# Reading the interface of a minibinder for a Eubacteriales ATP-binding protein

The target is an ATP-binding protein from Eubacteriales, possibly a single domain of it. Its site is mostly helical, with an adjoining loop, and mixes charged and nonpolar side chains. All structures and binding outcomes here come from computation, and none has been measured.

Target sequence: MTQRTFDAVRENLDQVLTFLDSQLENWDCPMRVQMQLDVAVEELFVNIASYAYVDKTGIADITIELLPGQVVQITFRDSGIPYNPLEKPDPDITKPAEEREIGGLGIYIVKKSMDEVLYRYEDGQNILTIRKAF

Starting binder, 88 residues: MRELRRALRAAGLRLTFFDEDDEAVLLDPERDTLVVFSSDEFSDADFRTPEGEADAILRVVERHLGDEAARRLAAALRARFPNFRPRR

In silico complex, binder last:
């Protein structure tokens, strides 16, 4: 289990992804799964940076674990405004982009590429967990 | 692999996968573009070396997103993989 905190700003995204990549490389995570997790973590971190805090810079806490059975679990915590991104309706990706409702692609990609996505709000924190087996 | 991720992002692109249907997914978020295609377009041989991986990804970007996206990615790959050669 490895935990780090980051200022929730887009400028820290490369540092967040480097933190993730170093853990996945230590576990010999397949390239395909690493790409899935990189994209998912980007979407979730950018979501916190964009929506969790108003008029101030807040903190995103990211925990990365390898669970029994080679399951990567990543947990995001922020103390921002309660927001459950899983409540967004899935976009209709069979339509051309100009016919789709704007937004929702990021969380759709996360939900389609991960084995599990869970949200809860506890003790003033948004807590979002993703899991991927490899 | 880190340099490949950085090259894709420098070109404004993302590559991921949906396991349930054996699909690969290319994203160009700034152009609001999502393309889903069969992951069978990749072979095991494509992933033997970092240069092979880069070449395979450039191929699918050209096929599914076109020349402009491929040129952006090729430039980013050359900056990060000094021995990168897109064709044999």
């Amino acid at each position: 289990m490895t935990q780090r905190t980051f200022d929730a700003v887009r400028e820290n995204l490369d540092q967040v992804l480097t933190f993730l990549d170093s853990q996945l490389e230590n576990w010999d995570c397949p390239m395909r799964v690493q790409m899935q997790l990189d994209v998912a973590v980007e979407e979730l971190f950018v979501n916190i940076a964009s929506y969790a805090y108003v008029d101030k810079t807040g903190i995103a806490d990211i925990t990365i674990e390898l669970l029994p059975g080679q399951v990567v679990q990543i947990t995001f915590r922020d103390s921002g405004i309660p927001y459950n991104p899983l409540e967004k309706p899935d976009p209709d990706i069979t339509k051309p982009a100009e016919e789709r409702e704007i937004g929702g692609l990021g969380i759709y990609i996360v939900k389609k590429s991960m084995d599990e996505v869970l949200y809860r709000y506890e003790d003033g924190q948004n807590i979002l967990t993703i899991r991927k087996a490899f | 692999m880190r340099e490949l991720r950085r090259a894709l992002r420098a070109a404004g692109l993302r590559l991921t996968f949906f396991d349930e249907d054996d699909e690969a997914v290319l994203l160009d978020p700034e152009r609001d573009t999502l393309v889903v295609f069969s992951s069978d377009e990749f072979s095991d041989a494509d992933f033997r070396t970092p240069e092979g991986e880069a070449d395979a990804i450039l191929r699918v970007v050209e096929r599914h997103l076109g020349d402009e996206a491929a040129r952006r990615l090729a430039a980013a790959l050359r900056a990060r993989f000094p021995n990168f050669r897109p064709r044999r």

Each mutant is built from the current lead, initially this starting binder, and compared with it.

## 1. Positions 5, 14 and 34

Modeling suggests that, with leucine in place of Arg5 and tyrosines in place of Arg14 and Leu34, the binder retains its affinity. Both arginines' salt bridges disappear, but the pose shifts: Leu5 meets the target's Gln34 and Met35, Tyr14 its Leu17, and Tyr34 hydrogen-bonds to its Glu43. These contacts may compensate. The current lead stays.

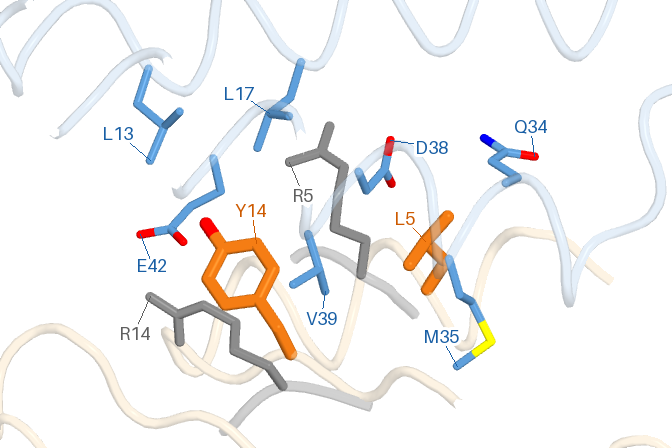
Leu5 and Tyr14 near target Met35, Asp38 and Glu42, with old side chains gray, new ones orange and target residues blue. In every panel, a dashed line is a polar contact in that particular model; the description keeps to bonds found in a majority of the models.

## 2. Positions 2, 15 and 23

Asparagine in place of Arg2, methionine in place of Leu15 and aspartate in place of Glu23 modify the binder, and its predicted affinity falls. Neutral Asn2 loses the first helix's salt bridge to the target's Glu25. Met15 still meets target Met35, while Asp23 has no lasting contact. No single substitution can be blamed.

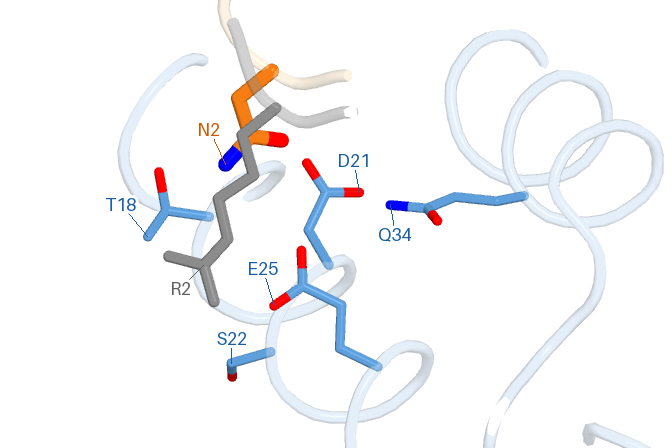
Asparagine in place of Arg2, near target Asp21 and Glu25.

## 3. Positions 1, 5 and 14

Here tyrosine in place of Met1 and lysines in place of Arg5 and Arg14 are examined. Predicted binding is greatly diminished. Tyr1 adds a hydrogen bond to target Asp38 and both lysines form salt bridges, but Lys5 misses the target's Asp14 and Leu17. The binder's Arg6 and Arg9 also lose their original salt bridges, so preserving charge may not preserve the network.

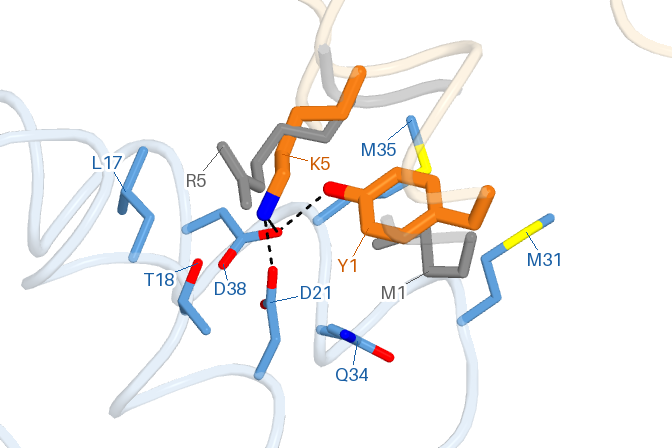
Lys5 and Tyr1 near target Asp21, Met35 and Asp38.

## 4. Positions 1, 2 and 14

With leucine in place of Met1, isoleucine in place of Arg2 and glutamine in place of Arg14, computed affinity falls. Leu1 keeps methionine's contacts. The salt bridges from positions 2 and 14 to the target's Glu25 and Glu42 vanish, and Gln14's hydrogen bonds may be a poor exchange.

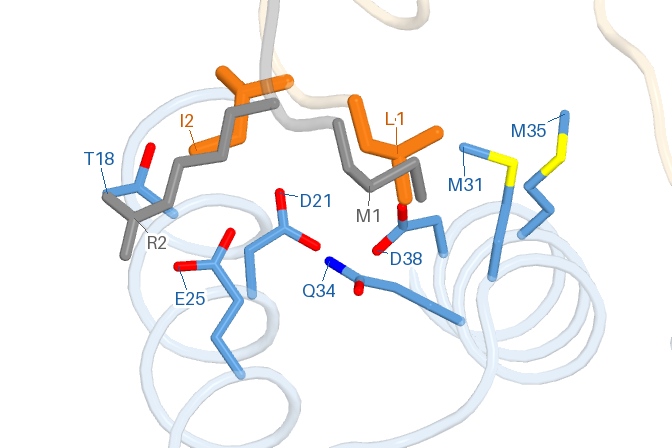
Leu1 and Ile2 near target Asp21, Glu25 and Met31.

## 5. Positions 2, 27 and 67

Modeling suggests that affinity is retained with alanine in place of Arg2, glutamine in place of Leu27 and glutamate in place of Asp67. Ala2 cannot pair with target Glu25, so that bridge looks dispensable here. Gln27 only grazes target Ile109, and position 67 stays off the interface. The current lead is unchanged.

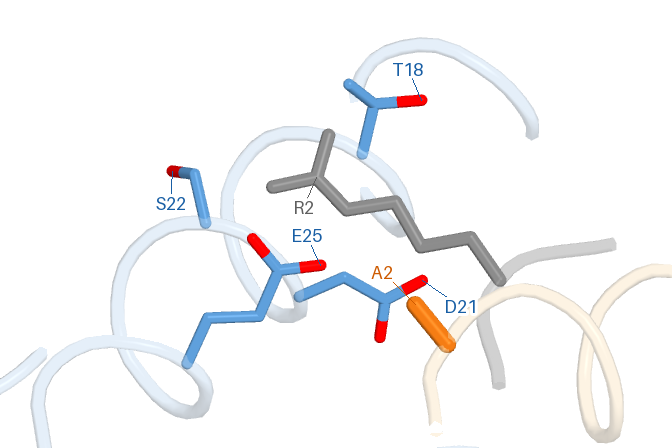
Alanine in place of Arg2, near target Asp21 and Glu25.

## 6. Positions 2, 17 and 18

The binder takes lysine in place of Arg2, tyrosine in place of Phe17 and serine in place of Phe18, and its predicted affinity falls sharply. Phe18, on the first strand, lies against the target's Tyr108, Ile109, Lys112 and Ser113. Of these, little Ser18 keeps only Lys112. Tyr17 loses target Met35 and Lys2 loses target Glu25, so several causes are possible.

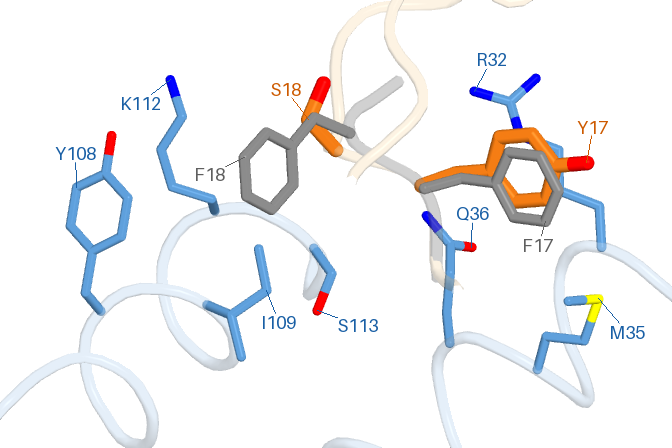
Tyr17 and Ser18 near target Met35, Tyr108 and Ile109.

## 7. Position 15

Here valine in place of Leu15 is examined. Predicted binding is diminished. Both side chains touch the target's Met35 from the first strand, but shorter, branched valine may fit less snugly. The binder's Arg9 also switches its salt bridge from target Glu42 to Asp14.

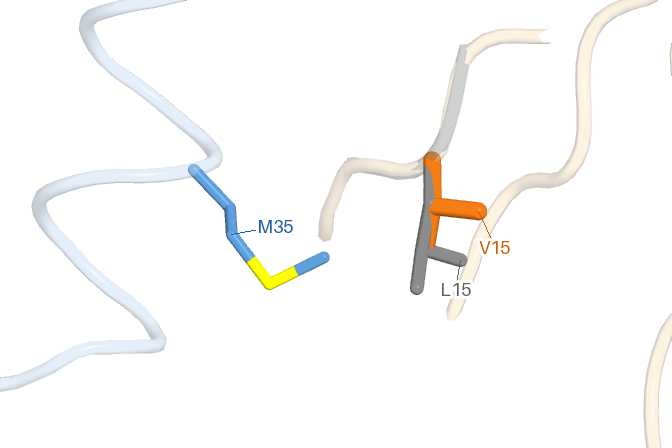
Valine in place of Leu15, beside target Met35.

## 8. Position 23

With phenylalanine in place of Glu23, modeled affinity falls. Either side chain, on the second strand, merely brushes the target's Arg32, so direct contacts explain little. Elsewhere the binder's Phe18 loses target Ser113, hinting at an indirect effect.

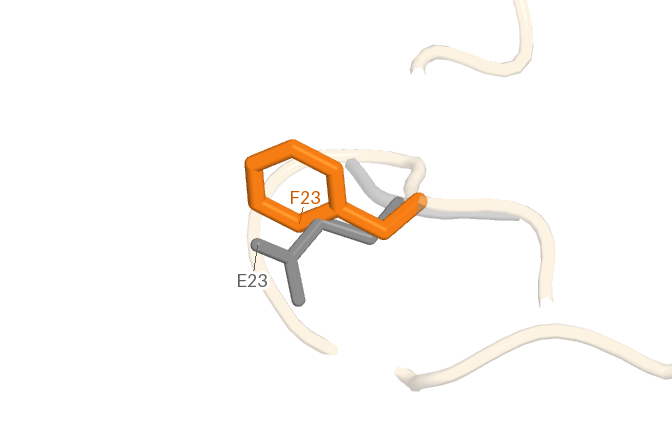
Phenylalanine in place of Glu23, with no target residue near enough to draw.

## 9. Position 16

Modeling suggests that, with aspartate in place of Thr16, the binder loses affinity. Threonine rests against the target's Val39, and aspartate also reaches its Ile109. Placing a carboxylate between nonpolar side chains probably costs it favorable contact with water.

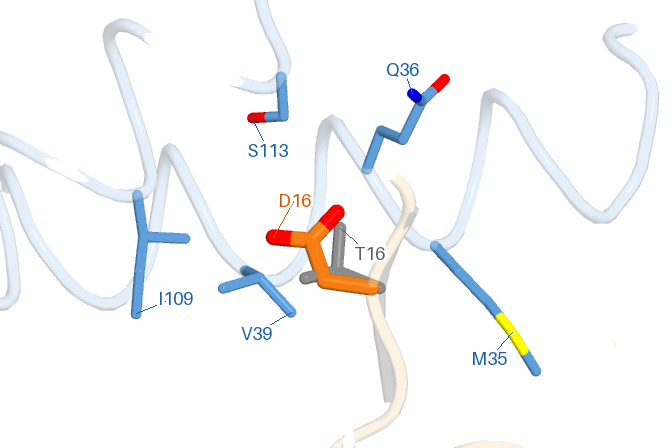
Aspartate in place of Thr16, near target Val39 and Ile109.

## 10. Position 53

Aspartate in place of Glu53 shortens a side chain on the third helix, and predicted affinity holds steady. Contact with the target's Met31 lapses, suggesting that it contributes little. The current lead remains.

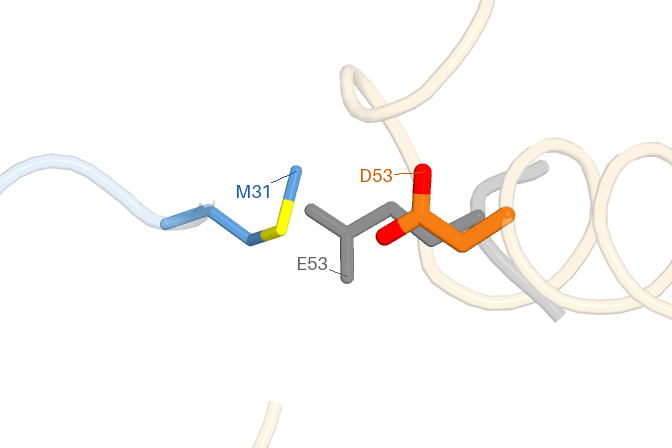
Aspartate in place of Glu53, near target Met31.

## 11. Position 9

Here lysine in place of Arg9 is examined. Predicted binding is essentially unaffected. Lysine gives up contact with the target's Leu17 but keeps the salt bridge to its Glu42, which may be enough at this helix position. The current lead stands.

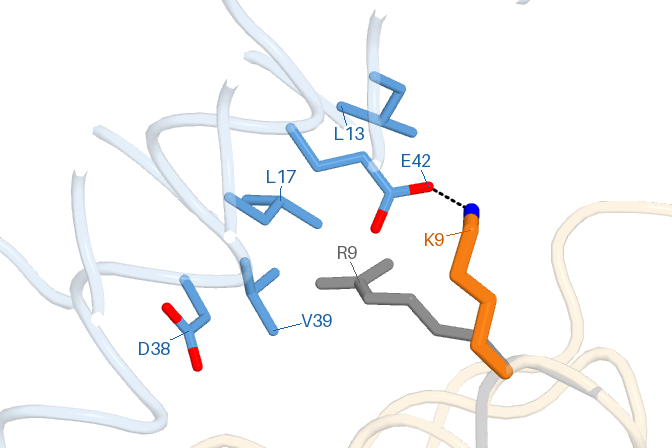
Lysine in place of Arg9, near target Leu17 and Glu42.

## 12. Positions 15, 17 and 53

With arginine in place of Leu15, lysine in place of Phe17 and glutamine in place of Glu53, expected affinity falls steeply. No reliable bound arrangement emerges, so new contacts cannot be read. Leu15 and Phe17 both cover the target's Met35 in the current lead, and positive charges plausibly suit that nonpolar spot badly.

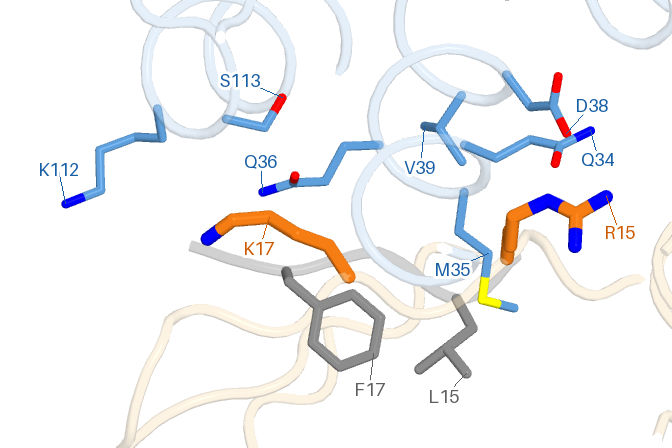
Arg15 and Lys17 laid onto the earlier design's pose, near target Met35 and Gln36.

## 13. Positions 1, 5 and 18

Modeling suggests that affinity is lost with lysine in place of Met1, tyrosine in place of Arg5 and isoleucine in place of Phe18. Lys1 retains only target Met31, Tyr5 cannot form arginine's salt bridges, and Ile18 touches only target Lys112. Any of these losses could matter.

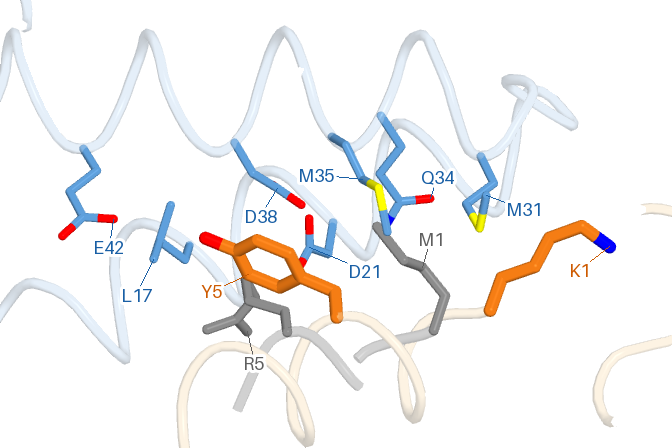
Tyr5 and Lys1 near target Leu17, Met31 and Asp38.

## 14. Position 18

Leucine in place of Phe18 is the sole change, and computed affinity falls. Like serine and isoleucine, leucine keeps the target's Lys112 but misses its Tyr108, Ile109 and Ser113. Being hydrophobic seems insufficient, and the ring's breadth is probably what spans this patch.

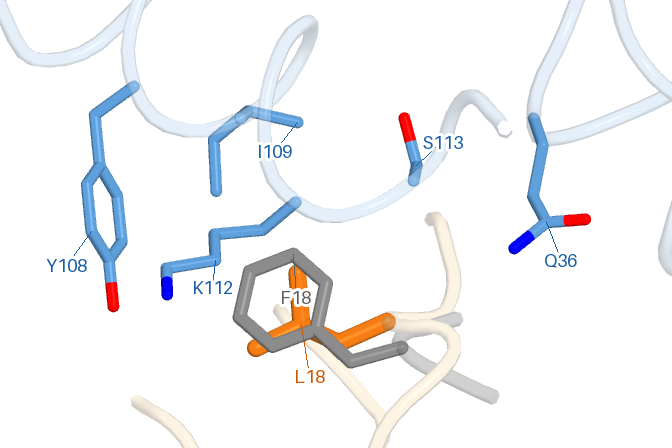
Leucine in place of Phe18, near target Tyr108, Ile109 and Lys112.

## 15. Position 16

Here isoleucine in place of Thr16 is examined. Predicted binding is greatly diminished. Isoleucine adds the target's Gln36 and Ile109 to threonine's contact with Val39, while the binder's Arg5 loses target Asp14 and Leu17. Since aspartate also fares poorly, this spot may need threonine's particular size and polarity. More contacts need not mean a better fit.

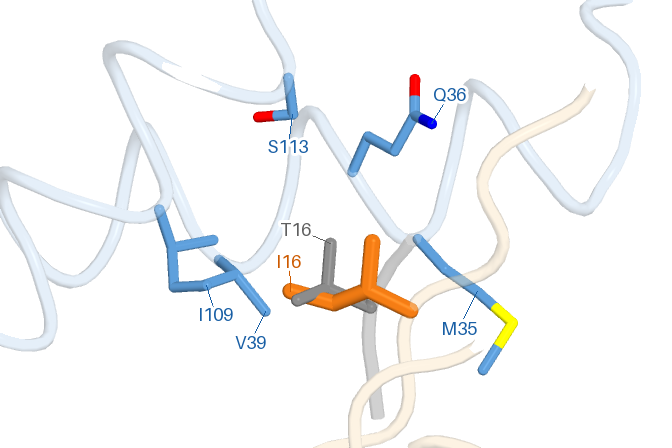
Isoleucine in place of Thr16, near target Gln36, Val39 and Ile109.

## 16. Positions 27, 29 and 34

With methionine in place of Leu27, lysine in place of Pro29 and alanine in place of Leu34, predicted affinity rises. Met27 keeps target Ile109 and adds Val39. Where proline made no lasting contact, Lys29 reaches from a loop to pair with the target's Glu43 and touch its Ile102. Ala34 gives up most of leucine's packing. The new salt bridge may help, but no mutant isolates it. All three substitutions enter the current lead.

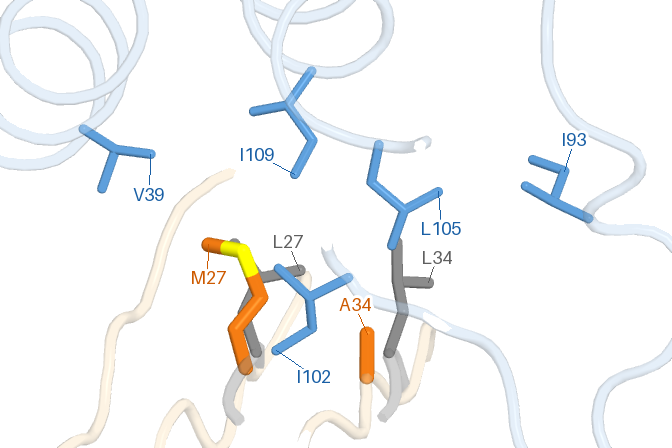
Ala34 and Met27 near target Val39, Leu105 and Ile109.

## 17. Position 25

Modeling suggests that, with isoleucine in place of Val25, the binder retains its affinity. The longer side chain reaches from the second strand to the target's Ile109, apparently to little benefit. The current lead keeps valine.

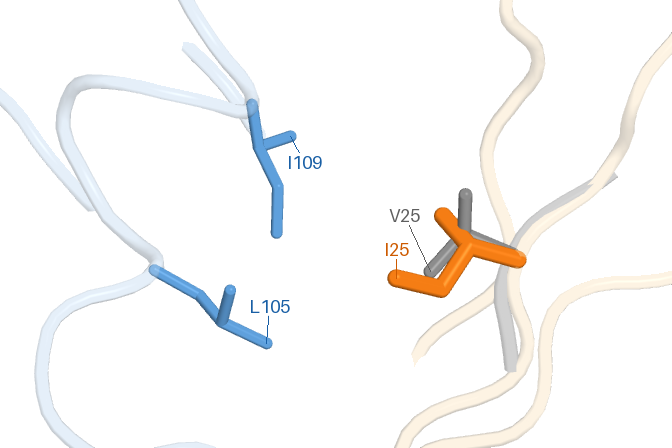
Isoleucine in place of Val25, near target Leu105 and Ile109.

## 18. Position 53

Alanine in place of Glu53 modifies the binder, and its predicted affinity rises. Alanine scarcely reaches the target's Met31, while the binder's Met1 gains contacts with target Met31, Gln34 and Met35. Shortening to aspartate made little difference in the earlier lead, so removing charge beside a methionine, or alanine's preference for helices, may be what helps. The substitution is kept.

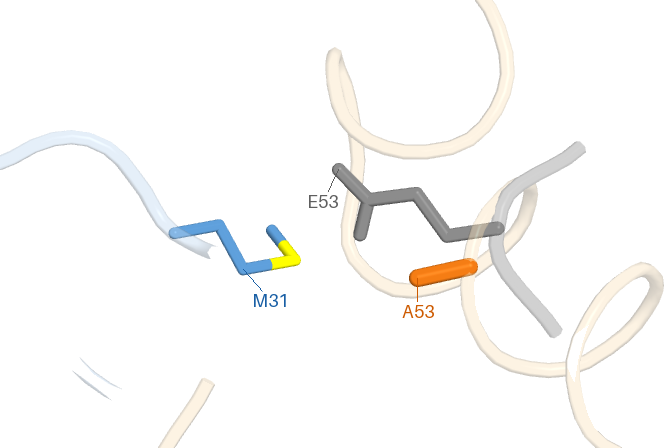
Alanine in place of Glu53, near target Met31.

## The resulting design

The best design overall is mutant 18, carrying Met27, Lys29, Ala34 and Ala53. It is predicted to bind better than the starting binder, with a confidently modeled interface.

Final sequence: MRELRRALRAAGLRLTFFDEDDEAVLMDKERDTAVVFSSDEFSDADFRTPEGAADAILRVVERHLGDEAARRLAAALRARFPNFRPRR

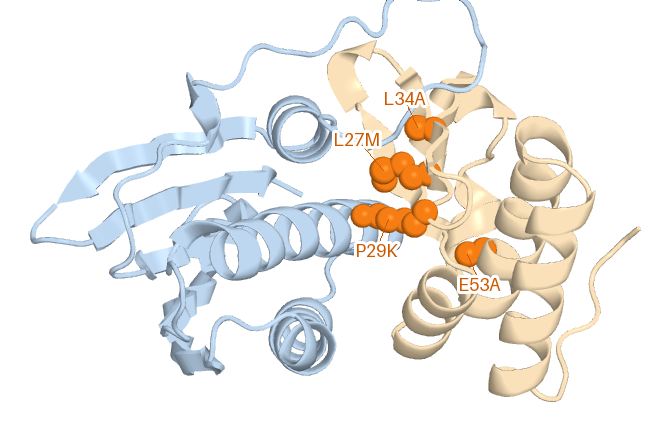
The final complex, with target pale blue, binder pale orange and substituted side chains as orange spheres.

## What this target wants

The predictions favor positive side chains facing the target's acidic residues: binder Arg5 toward Asp14, Asp21 and Asp38, Arg6 toward Asp14, and Arg9 and Arg14 toward Glu42. Lysine serves at position 9, and the salt bridge from position 2 appears optional. Arg5 and Arg14 are replaced without predicted loss only in a mutant whose pose shifts.

The clearest preferences lie on the binder's first strand: Leu15 against target Met35, Thr16 against target Val39, and aromatic Phe18 across target Tyr108, Ile109, Lys112 and Ser113. Phe17 is also worth keeping, though it is never changed alone. Beyond this strand, the predictions favor Met27, Lys29 and Ala34 as a set, and a small, uncharged residue at position 53 beside target Met31.

They argue against shrinking binder position 15 or 18, placing charge or extra bulk at 16, introducing positive charges at 15 and 17 together, and putting phenylalanine at 23.